User: A tryptophan sits in a loop of this target site, with a charged helix and an acidic stretch nearby. The target is a DUF2441 domain-containing protein from Alphaproteobacteria, possibly just one domain of it, and the binder is a nanobody.

Target sequence: MSIYYHCAPIPLAPGSVICPGNFGRVIRQYEPNFGNYPMAFRERVLEDVRAAEFPEKPSRLAAIFLLPSYPVAEKYLEAPERRSLIMYEVETIQEPKLLHVGDWLMALPEDDQAYFDGMSEFARQYWQGQSLDVYHQEILVDVPVRVLRARTANASRLPGMSL

Starting nanobody: QVQLVESGGGSVQAGGSLRLSCAASGTTLSTYTVGWFRQAPGKEREGVAALNTYRGKTYYADSVKGRFTVSLDNAKNTVYLQMNSLKPEDTALYYCAARLGGIRRALDDKDYDYWGQGTQVTVSA

Here is the predicted structure of the unmutated complex.
């Protein structure tokens, strides 16, 4: 069993179990009217490339996303849209059958790139495990994880907590 | 907390050069897109140059192409804007800005999360 980090938007008590596939369930529920097309398109391409060229890798739509260390999780939370997420220290319940180490920045084309063709090339780079920096790494696993404890990105206790 | 501090502004005659620095603390810039913006009095803030540090891709406004160069010094955690062949119309308050990862429009200020307070550049005719 290995210790990893997972960022999630809801409070979870120690001993809580997080099953794989939550991200995939959200992606599958995206509707045309909510502006989710770029993310849905990205995930469609990533999964099609995986299925065709990297079938030994876990699907992003069926996996849980983990971060390899506290410093990587801290970096991940530096984006303002992620500031409301809670960082959890977690452990895998069993050995993963499928595992991928990817770079979470490689899943997006640049703003001046042709979207149609560029996304497939970035998807191949992602599944090849290319990483530009250790602080961009994410770990996909196909097994549940157990919450060990919550960690706060700003490392301070909430006001009014028993101390 | 991510903080950005610009330096290197000043006064120079037309045709001269300046190098601006954007030093970061609280993070490493090697995972960021860093942009340079400028605002002259009475004008809207405009994008000047940007660097996607982890892919090495640079972006320049047409008005500065061939004159300005953006670069990163990882050891000093600092992004530079080398400004050559300066013109009076380059006079402005210059800001650096940063966002983790890539940016949809690298010269559009609305996509940047962290901002410095700016450094003044004045170019005399």
């Amino acid at each position: 069993m290995s210790i990893y980090y997972h960022c999630a938007p809801i409070p979870l008590a120690p001993g809580s179990v997080i099953c794989p596939g939550n991200f995939g369930r959200v992606i599958r529920q995206y509707e045309p009217n909510f502006g989710n097309y770029p993310m849905a398109f990205r995930e469609r391409v990533l999964e099609d490339v995986r299925a065709a060229e990297f079938p030994e890798k876990p699907s992003r739509l069926a996996a849980i996303f983990l971060l390899p260390s506290y410093p990587v999780a801290e970096k991940y939370l530096e984006a303002p849209e992620r500031r409301s997420l809670i960082m959890y220290e977690v452990e895998t319940i069993q050995e993963p059958k499928l595992l991928h180490v990817g770079d979470w920045l490689m899943a997006l084309p640049e703003d001046d790139q042709a979207y149609f063709d560029g996304m497939s090339e970035f998807a191949r780079q992602y599944w090849q495990g290319q990483s530009l920096d250790v602080y961009h790494q994410e770990i996909l696993v196909d097994v549940p994880v157990r919450v060990l404890r919550a960690r706060t990105a700003n490392a301070s206790r909430l006001p009014g907590m028993s101390l | 907390q991510v903080q950005l501090v610009e330096s290197g502004g000043g006064s120079v005659q037309a045709g001269g050069s300046l190098r601006l620095s954007c030093a970061a603390s609280g993070t490493t810039l090697s995972t960021y897109t860093v942009g340079w913006f400028r605002q002259a009095p009475g004008k809207e803030r405009e994008g000047v140059a940007a660097l996607n540090t982890y892919r090495g891709k640079t972006y320049y406004a047409d008005s500065v192409k061939g004159r300005f160069t953006v670069s990163l010094d990882n050891a000093k955690n600092t992004v530079y804007l080398q400004m050559n062949s300066l013109k009076p119309e380059d006079t402005a308050l210059y800001y650096c800005a940063a966002r983790l990862g890539g940016i949809r429009r690298a010269l559009d200020d609305k996509d940047y999360d962290y901002w410095g307070q700016g450094t003044q550049v004045t170019v005399s005719a």

How does the starting design sit on it?

Advisor: Every structure here is a computer model, and every effect on binding is predicted from those models rather than measured. Numbering runs sequentially along each chain, not by an antibody scheme.

CDR1 meets target K75 and E78 on the helix, CDR2 reaches target L105, E110 and D112, and CDR3 lies against the helix and that tryptophan, target W104. Each swap changes the nanobody and is compared with the best design so far.

User: Take G101H in CDR3. The glycine only grazes target L105.

Advisor: It comes out level in the prediction, so the starting design stays. The histidine hydrogen-bonds to target R82 and rests on W104, but binder L100 loses its own contact with that tryptophan. Gains and losses may cancel.

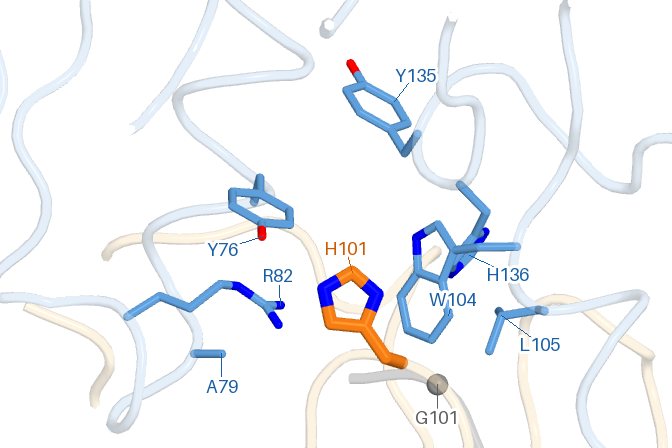
G101H near target R82, W104 and L105, with the old side chain in gray, the new one in orange and target residues in blue. The close-ups each come from a single predicted structure, whose polar contacts are dashed; some don't hold up in repeat predictions, and the text doesn't count them.

User: What about T28I/Y54L? In CDR1, T28 hydrogen-bonds to target K75 through backbone and side chain. In CDR2, Y54 lies against target L105, L132 and H136.

Advisor: This design comes out far behind in the prediction, with no reliable pose. Isoleucine lacks threonine's hydroxyl and leucine lacks tyrosine's flat ring, so either swap could be responsible.

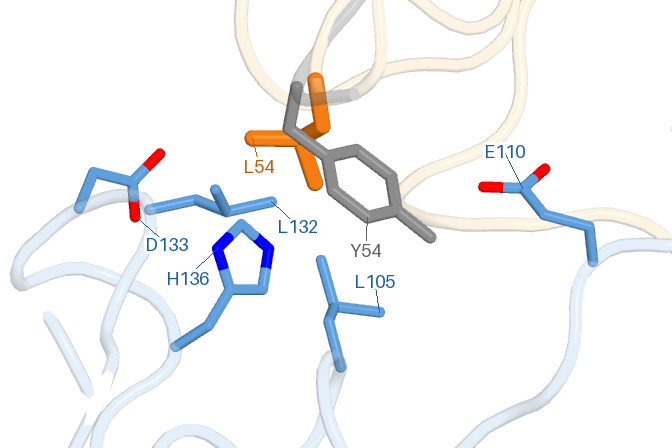
Y54L near target L105, L132 and H136.

User: And R99F/L100I in CDR3? R99 forms a salt bridge with target E81, while L100 nestles among target K75, E78, A79 and W104.

Advisor: The prediction has it about even, and neither swap is kept. I100 retains the leucine's partners, as suits a similar hydrophobic side chain. F99 finds no lasting contact, but binder R104 now pairs with target E81, perhaps covering for the lost arginine.

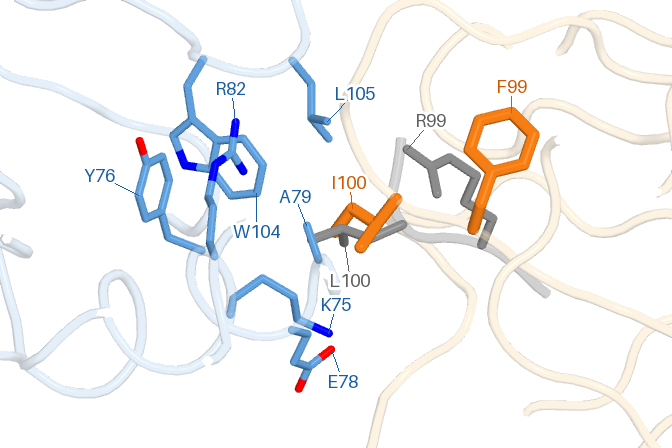
R99F/L100I near target K75, E78, A79 and W104.

User: How does R55I/R99T do? R55 in CDR2 salt-bridges to target E110 and leans on F122, and R99 pairs with target E81.

Advisor: In the prediction it falls far behind, and the nanobody cannot be placed with confidence. Removing two positive charges from an acidic surface is a plausible cause, though this design doesn't separate the swaps.

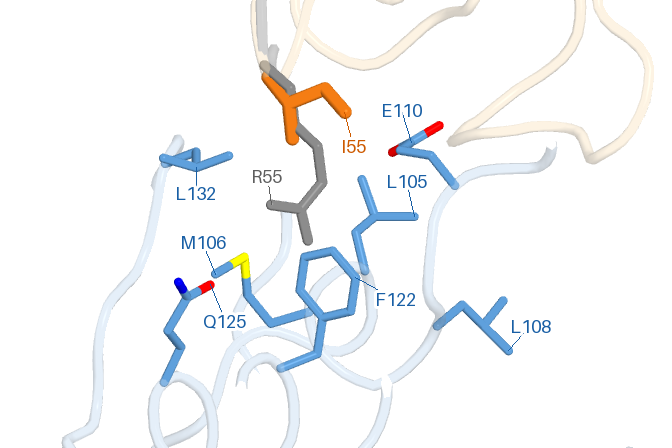
R55I near target M106, E110 and F122.

User: What happens with R104Y? This CDR3 arginine only brushes target D111.

Advisor: It ties in the prediction and isn't carried forward. The tyrosine settles against target P109, while binder Y54 loses touch with target H136. The arginine seems to contribute little in the starting design.

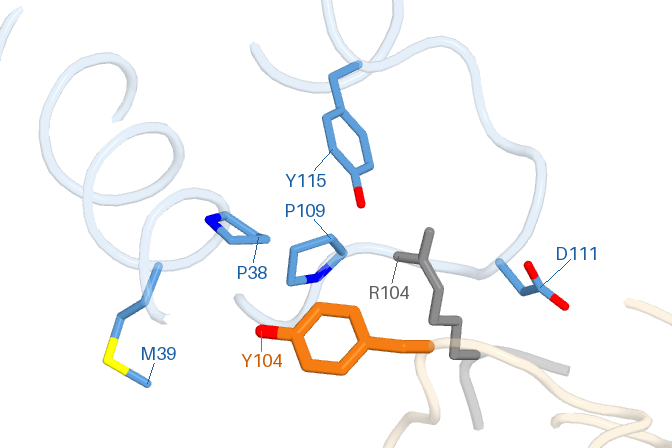
R104Y near target P109 and D111.

User: Consider T27M/R104K. T27 in CDR1 hydrogen-bonds to target K75 and E78, and R104 has that faint contact with target D111.

Advisor: That pair comes out well behind in the prediction, and its pose is uncertain. Since position 104 tolerates tyrosine, suspicion falls on T27M, which removes a small hydroxyl suited to both charged partners. It isn't tested alone, however.

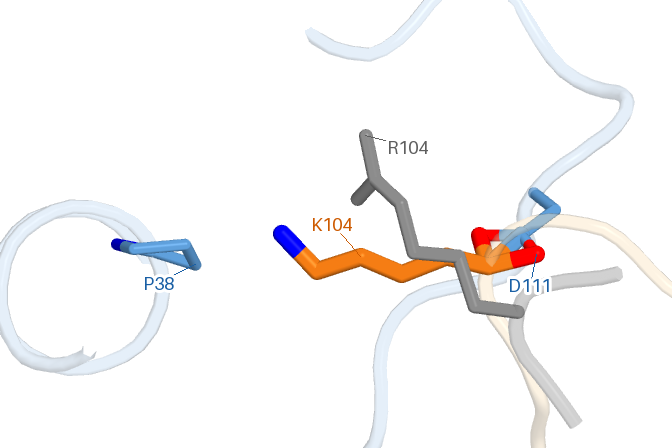
R104K near target P38 and D111.

User: What about T28P/R99P, where T28 holds target K75 and R99 pairs with target E81?

Advisor: The prediction puts it far behind, without a trustworthy pose. Proline can make neither side-chain interaction, and it restricts the backbone, so either loop may be distorted.

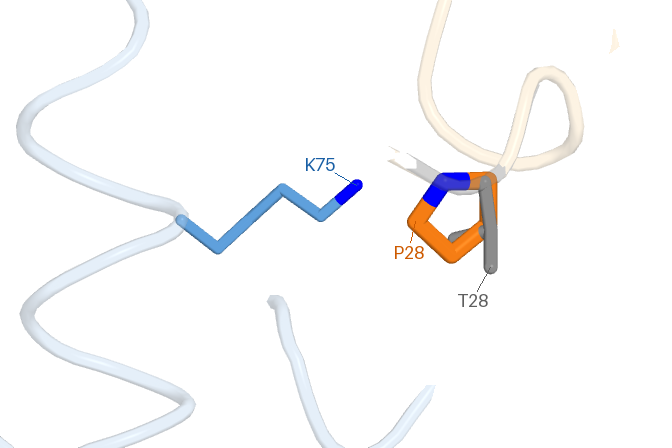
T28P beside target K75.

User: And R55I by itself, replacing the arginine that meets target E110 and F122?

Advisor: It comes out far behind in the prediction, with no dependable placement. This swap is therefore enough to explain the R55I/R99T result. Arginine offers a long stem for packing and a positive tip for the glutamate, and isoleucine probably lacks both the reach and the charge needed.

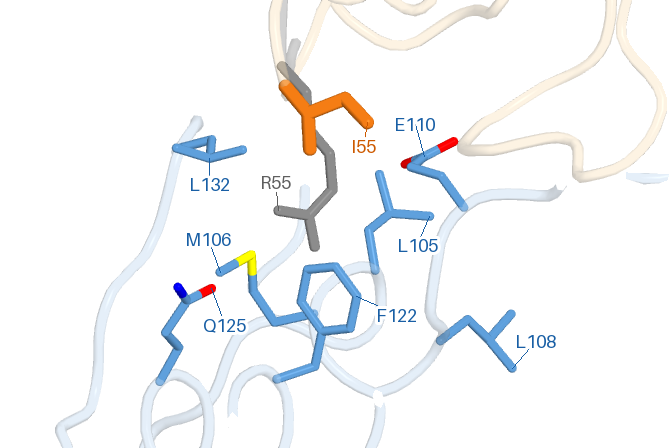
R55I near target L105, E110 and F122.

User: Next door, Y54R replaces the ring lying on target L105, L132 and H136. How does that fare?

Advisor: Far behind in the prediction, and no clear binding mode emerges. Although the site is acidic overall, this patch is largely hydrophobic, and a flexible charged side chain probably covers it poorly.

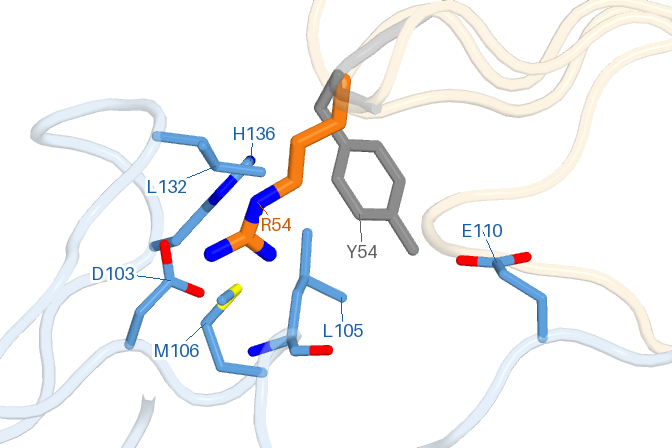
Y54R near target L105, L132 and H136.

User: And the opposite charge, Y54D, against the same patch?

Advisor: It too trails by a wide margin in the prediction, with an unresolved pose. Aspartate is short and costly to bury beside leucines. Together with the arginine and the paired leucine swap, this suggests the patch favors a broad aromatic side chain.

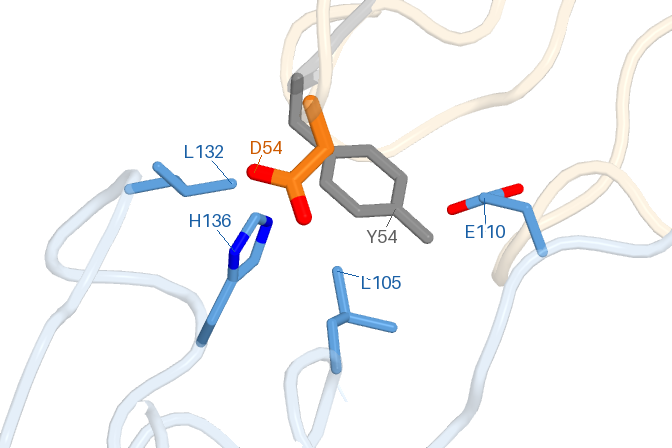
Y54D near target L105, E110 and H136.

User: What does L100T/D113S do in CDR3? L100 sits between the target's helix and W104. D113 touches target P80, close to the like charge of E81.

Advisor: The design lands far behind in the prediction, and the model settles on no convincing pose. Serine should ease the charge repulsion, but threonine offers less hydrophobic surface, and the aspartate may help shape CDR3. Either swap could carry the cost.

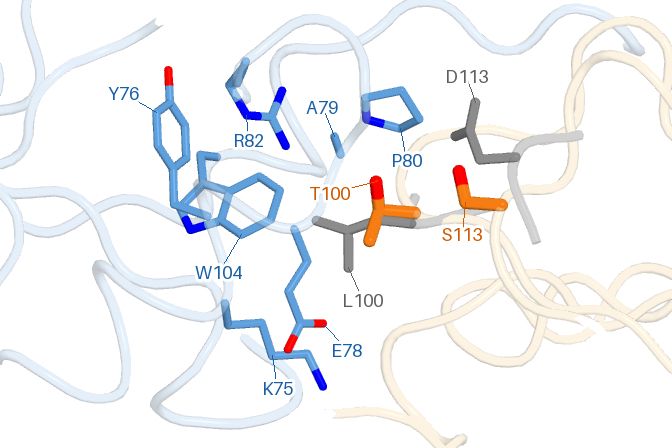
L100T/D113S near target A79, P80 and W104.

User: How about Y59K in CDR2? The tyrosine merely skims target E110, D111 and D112.

Advisor: It comes out far behind in the prediction, and its placement is doubtful. The contacts don't explain this, since lysine looks well matched to those acids. The tyrosine may support the nanobody's own loops.

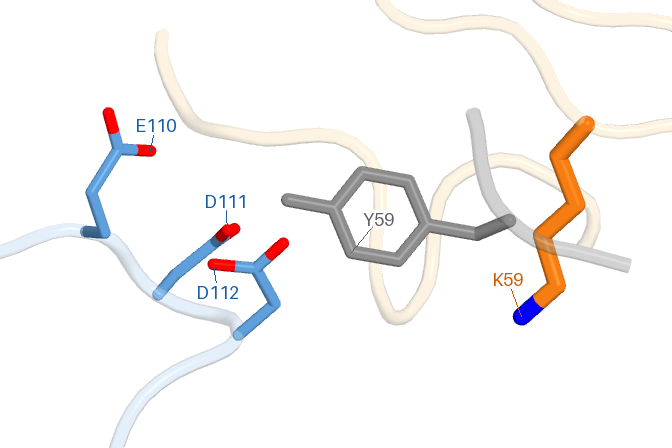
Y59K near target E110, D111 and D112.

User: Then S30N/Y114L? S30 in CDR1 hydrogen-bonds to target D133, and Y114 in CDR3 to the backbone of target E78.

Advisor: This one comes out behind in the prediction, plainly though less steeply, and lacks a reliable pose. Leucine cannot make tyrosine's side-chain hydrogen bond, and asparagine has a different reach from serine. Their effects can't be separated.

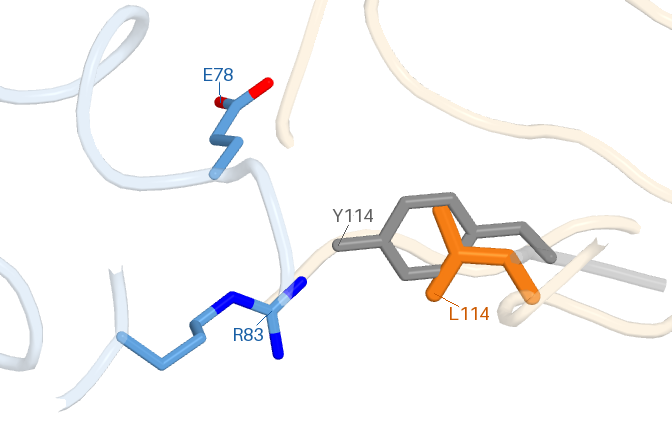
Y114L near target E78 and R83.

User: What of R104F, at the arginine that grazes target D111?

Advisor: The prediction shows no real change, so the starting design remains the best design so far. Phenylalanine hardly reaches that aspartate either. As with tyrosine, one bulky side chain seems about as useful as another here.

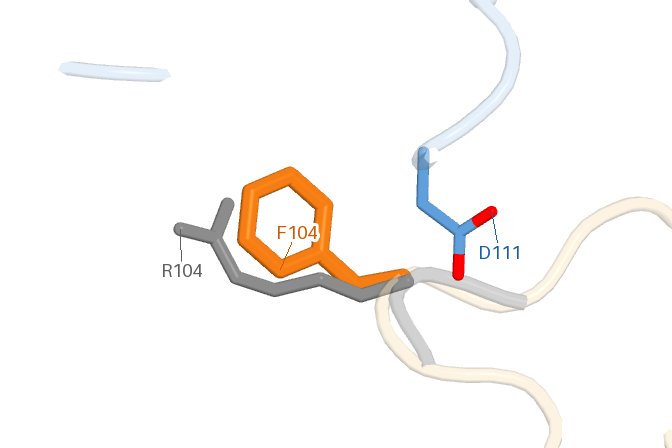
R104F near target D111.

User: And R99K/D113S? R99 pairs with target E81, and D113 lies nearby on target P80.

Advisor: It finishes far behind in the prediction, with no credible pose, even though lysine keeps the charge. Both designs containing D113S fare this way, which hints that the aspartate matters despite its acidic neighbor. Neither isolates it.

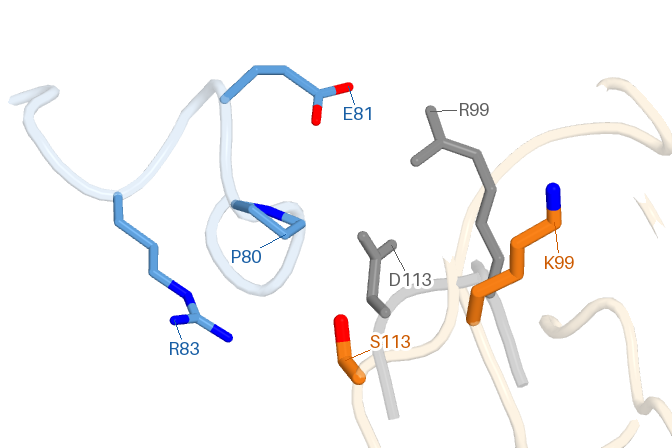
R99K/D113S near target P80, E81 and R83.

User: What about I103G/R104G in CDR3? Both side chains make only glancing contact with target D111.

Advisor: It comes out ahead in the prediction and becomes the best design so far. G103 makes a backbone-to-backbone hydrogen bond with target P109, G104 makes one with target D112, and both backbones bond to target D111. Binder R99 now salt-bridges to target D111, binder R105 pairs with target D112, and binder A106 rests on target D111. Binder R55 loses target F122.

Glycine's small size and flexibility probably let CDR3 lie directly against the acidic loop. The credit belongs to the pair, since neither is tested alone.

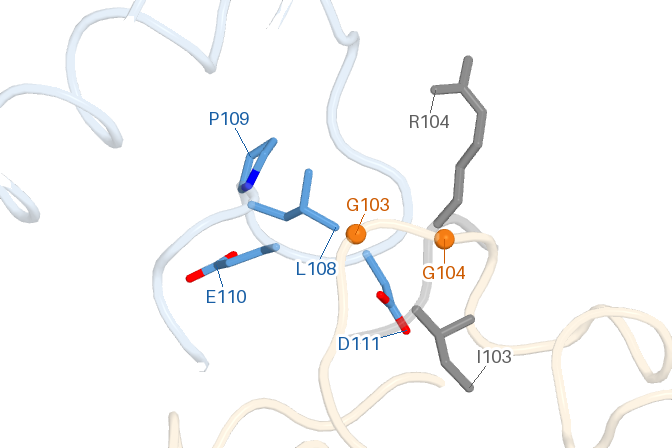
I103G/R104G near target P109, E110 and D111.

User: With both glycines in place, what does T31S do? This CDR1 threonine hydrogen-bonds to target K75 and presses on K75, L105 and H136.

Advisor: It comes out far ahead in the prediction and is kept. Serine gives up the contacts with target K75 and L105, stays against H136 and now hydrogen-bonds to it. Binder Y114 also gains contact with target P80. Losing the methyl group may relieve crowding and let the hydroxyl turn toward the histidine.

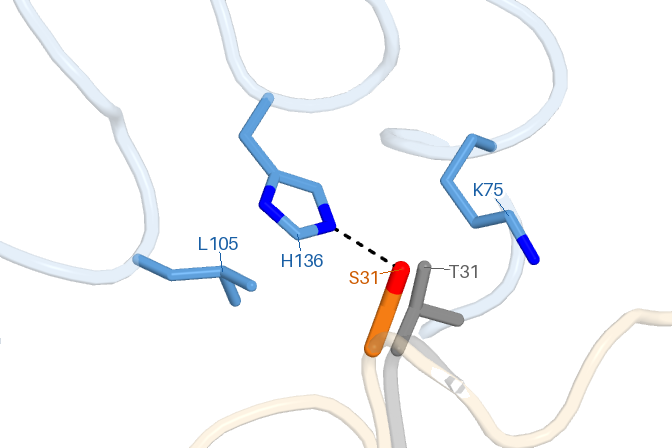
T31S near target K75, L105 and H136.

User: Which design is best overall, and what does this target want from a binder?

Advisor: The best carries T31S/I103G/R104G. It comes out far ahead of the start in the prediction, with a confidently modelled interface.

Final nanobody: QVQLVESGGGSVQAGGSLRLSCAASGTTLSSYTVGWFRQAPGKEREGVAALNTYRGKTYYADSVKGRFTVSLDNAKNTVYLQMNSLKPEDTALYYCAARLGGGGRALDDKDYDYWGQGTQVTVSA

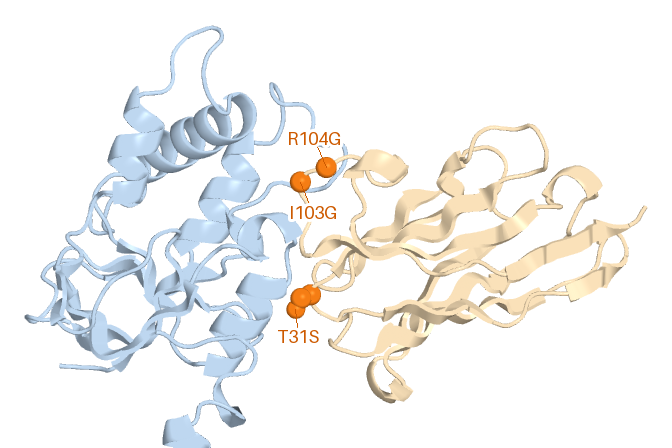
The whole final complex, with the target in pale blue, the nanobody in pale orange and side chains that differ from the start as orange spheres.

Advisor: In CDR1, the predictions favor small hydroxyl side chains: T27 and T28 for target K75, and S31 for target H136. Binder T27, Y32 and Y114 hydrogen-bond to target E78, with Y114 also reaching target P80 and R83.

In CDR2, they favor an aromatic residue at 54, over target L105, and arginine at 55, which in the final model lies along target M106 and E110 and hydrogen-bonds to Q125 and the L108 backbone. Binder K57 pairs with target E110, and Y59 rests on target D111.

In CDR3, they favor a hydrophobic residue at 100, leucine or apparently isoleucine, against target A79 and W104. Glycines at 103 and 104 let the backbone engage target P109, D111 and D112, with binder R99 supplying a positive charge for target D111.

The predictions argue against charge at binder position 54, isoleucine at 55, lysine at 59 and keeping bulky side chains at both 103 and 104. Replacing T27, T28, D113 or Y114 also looks risky, though that evidence comes only from paired swaps.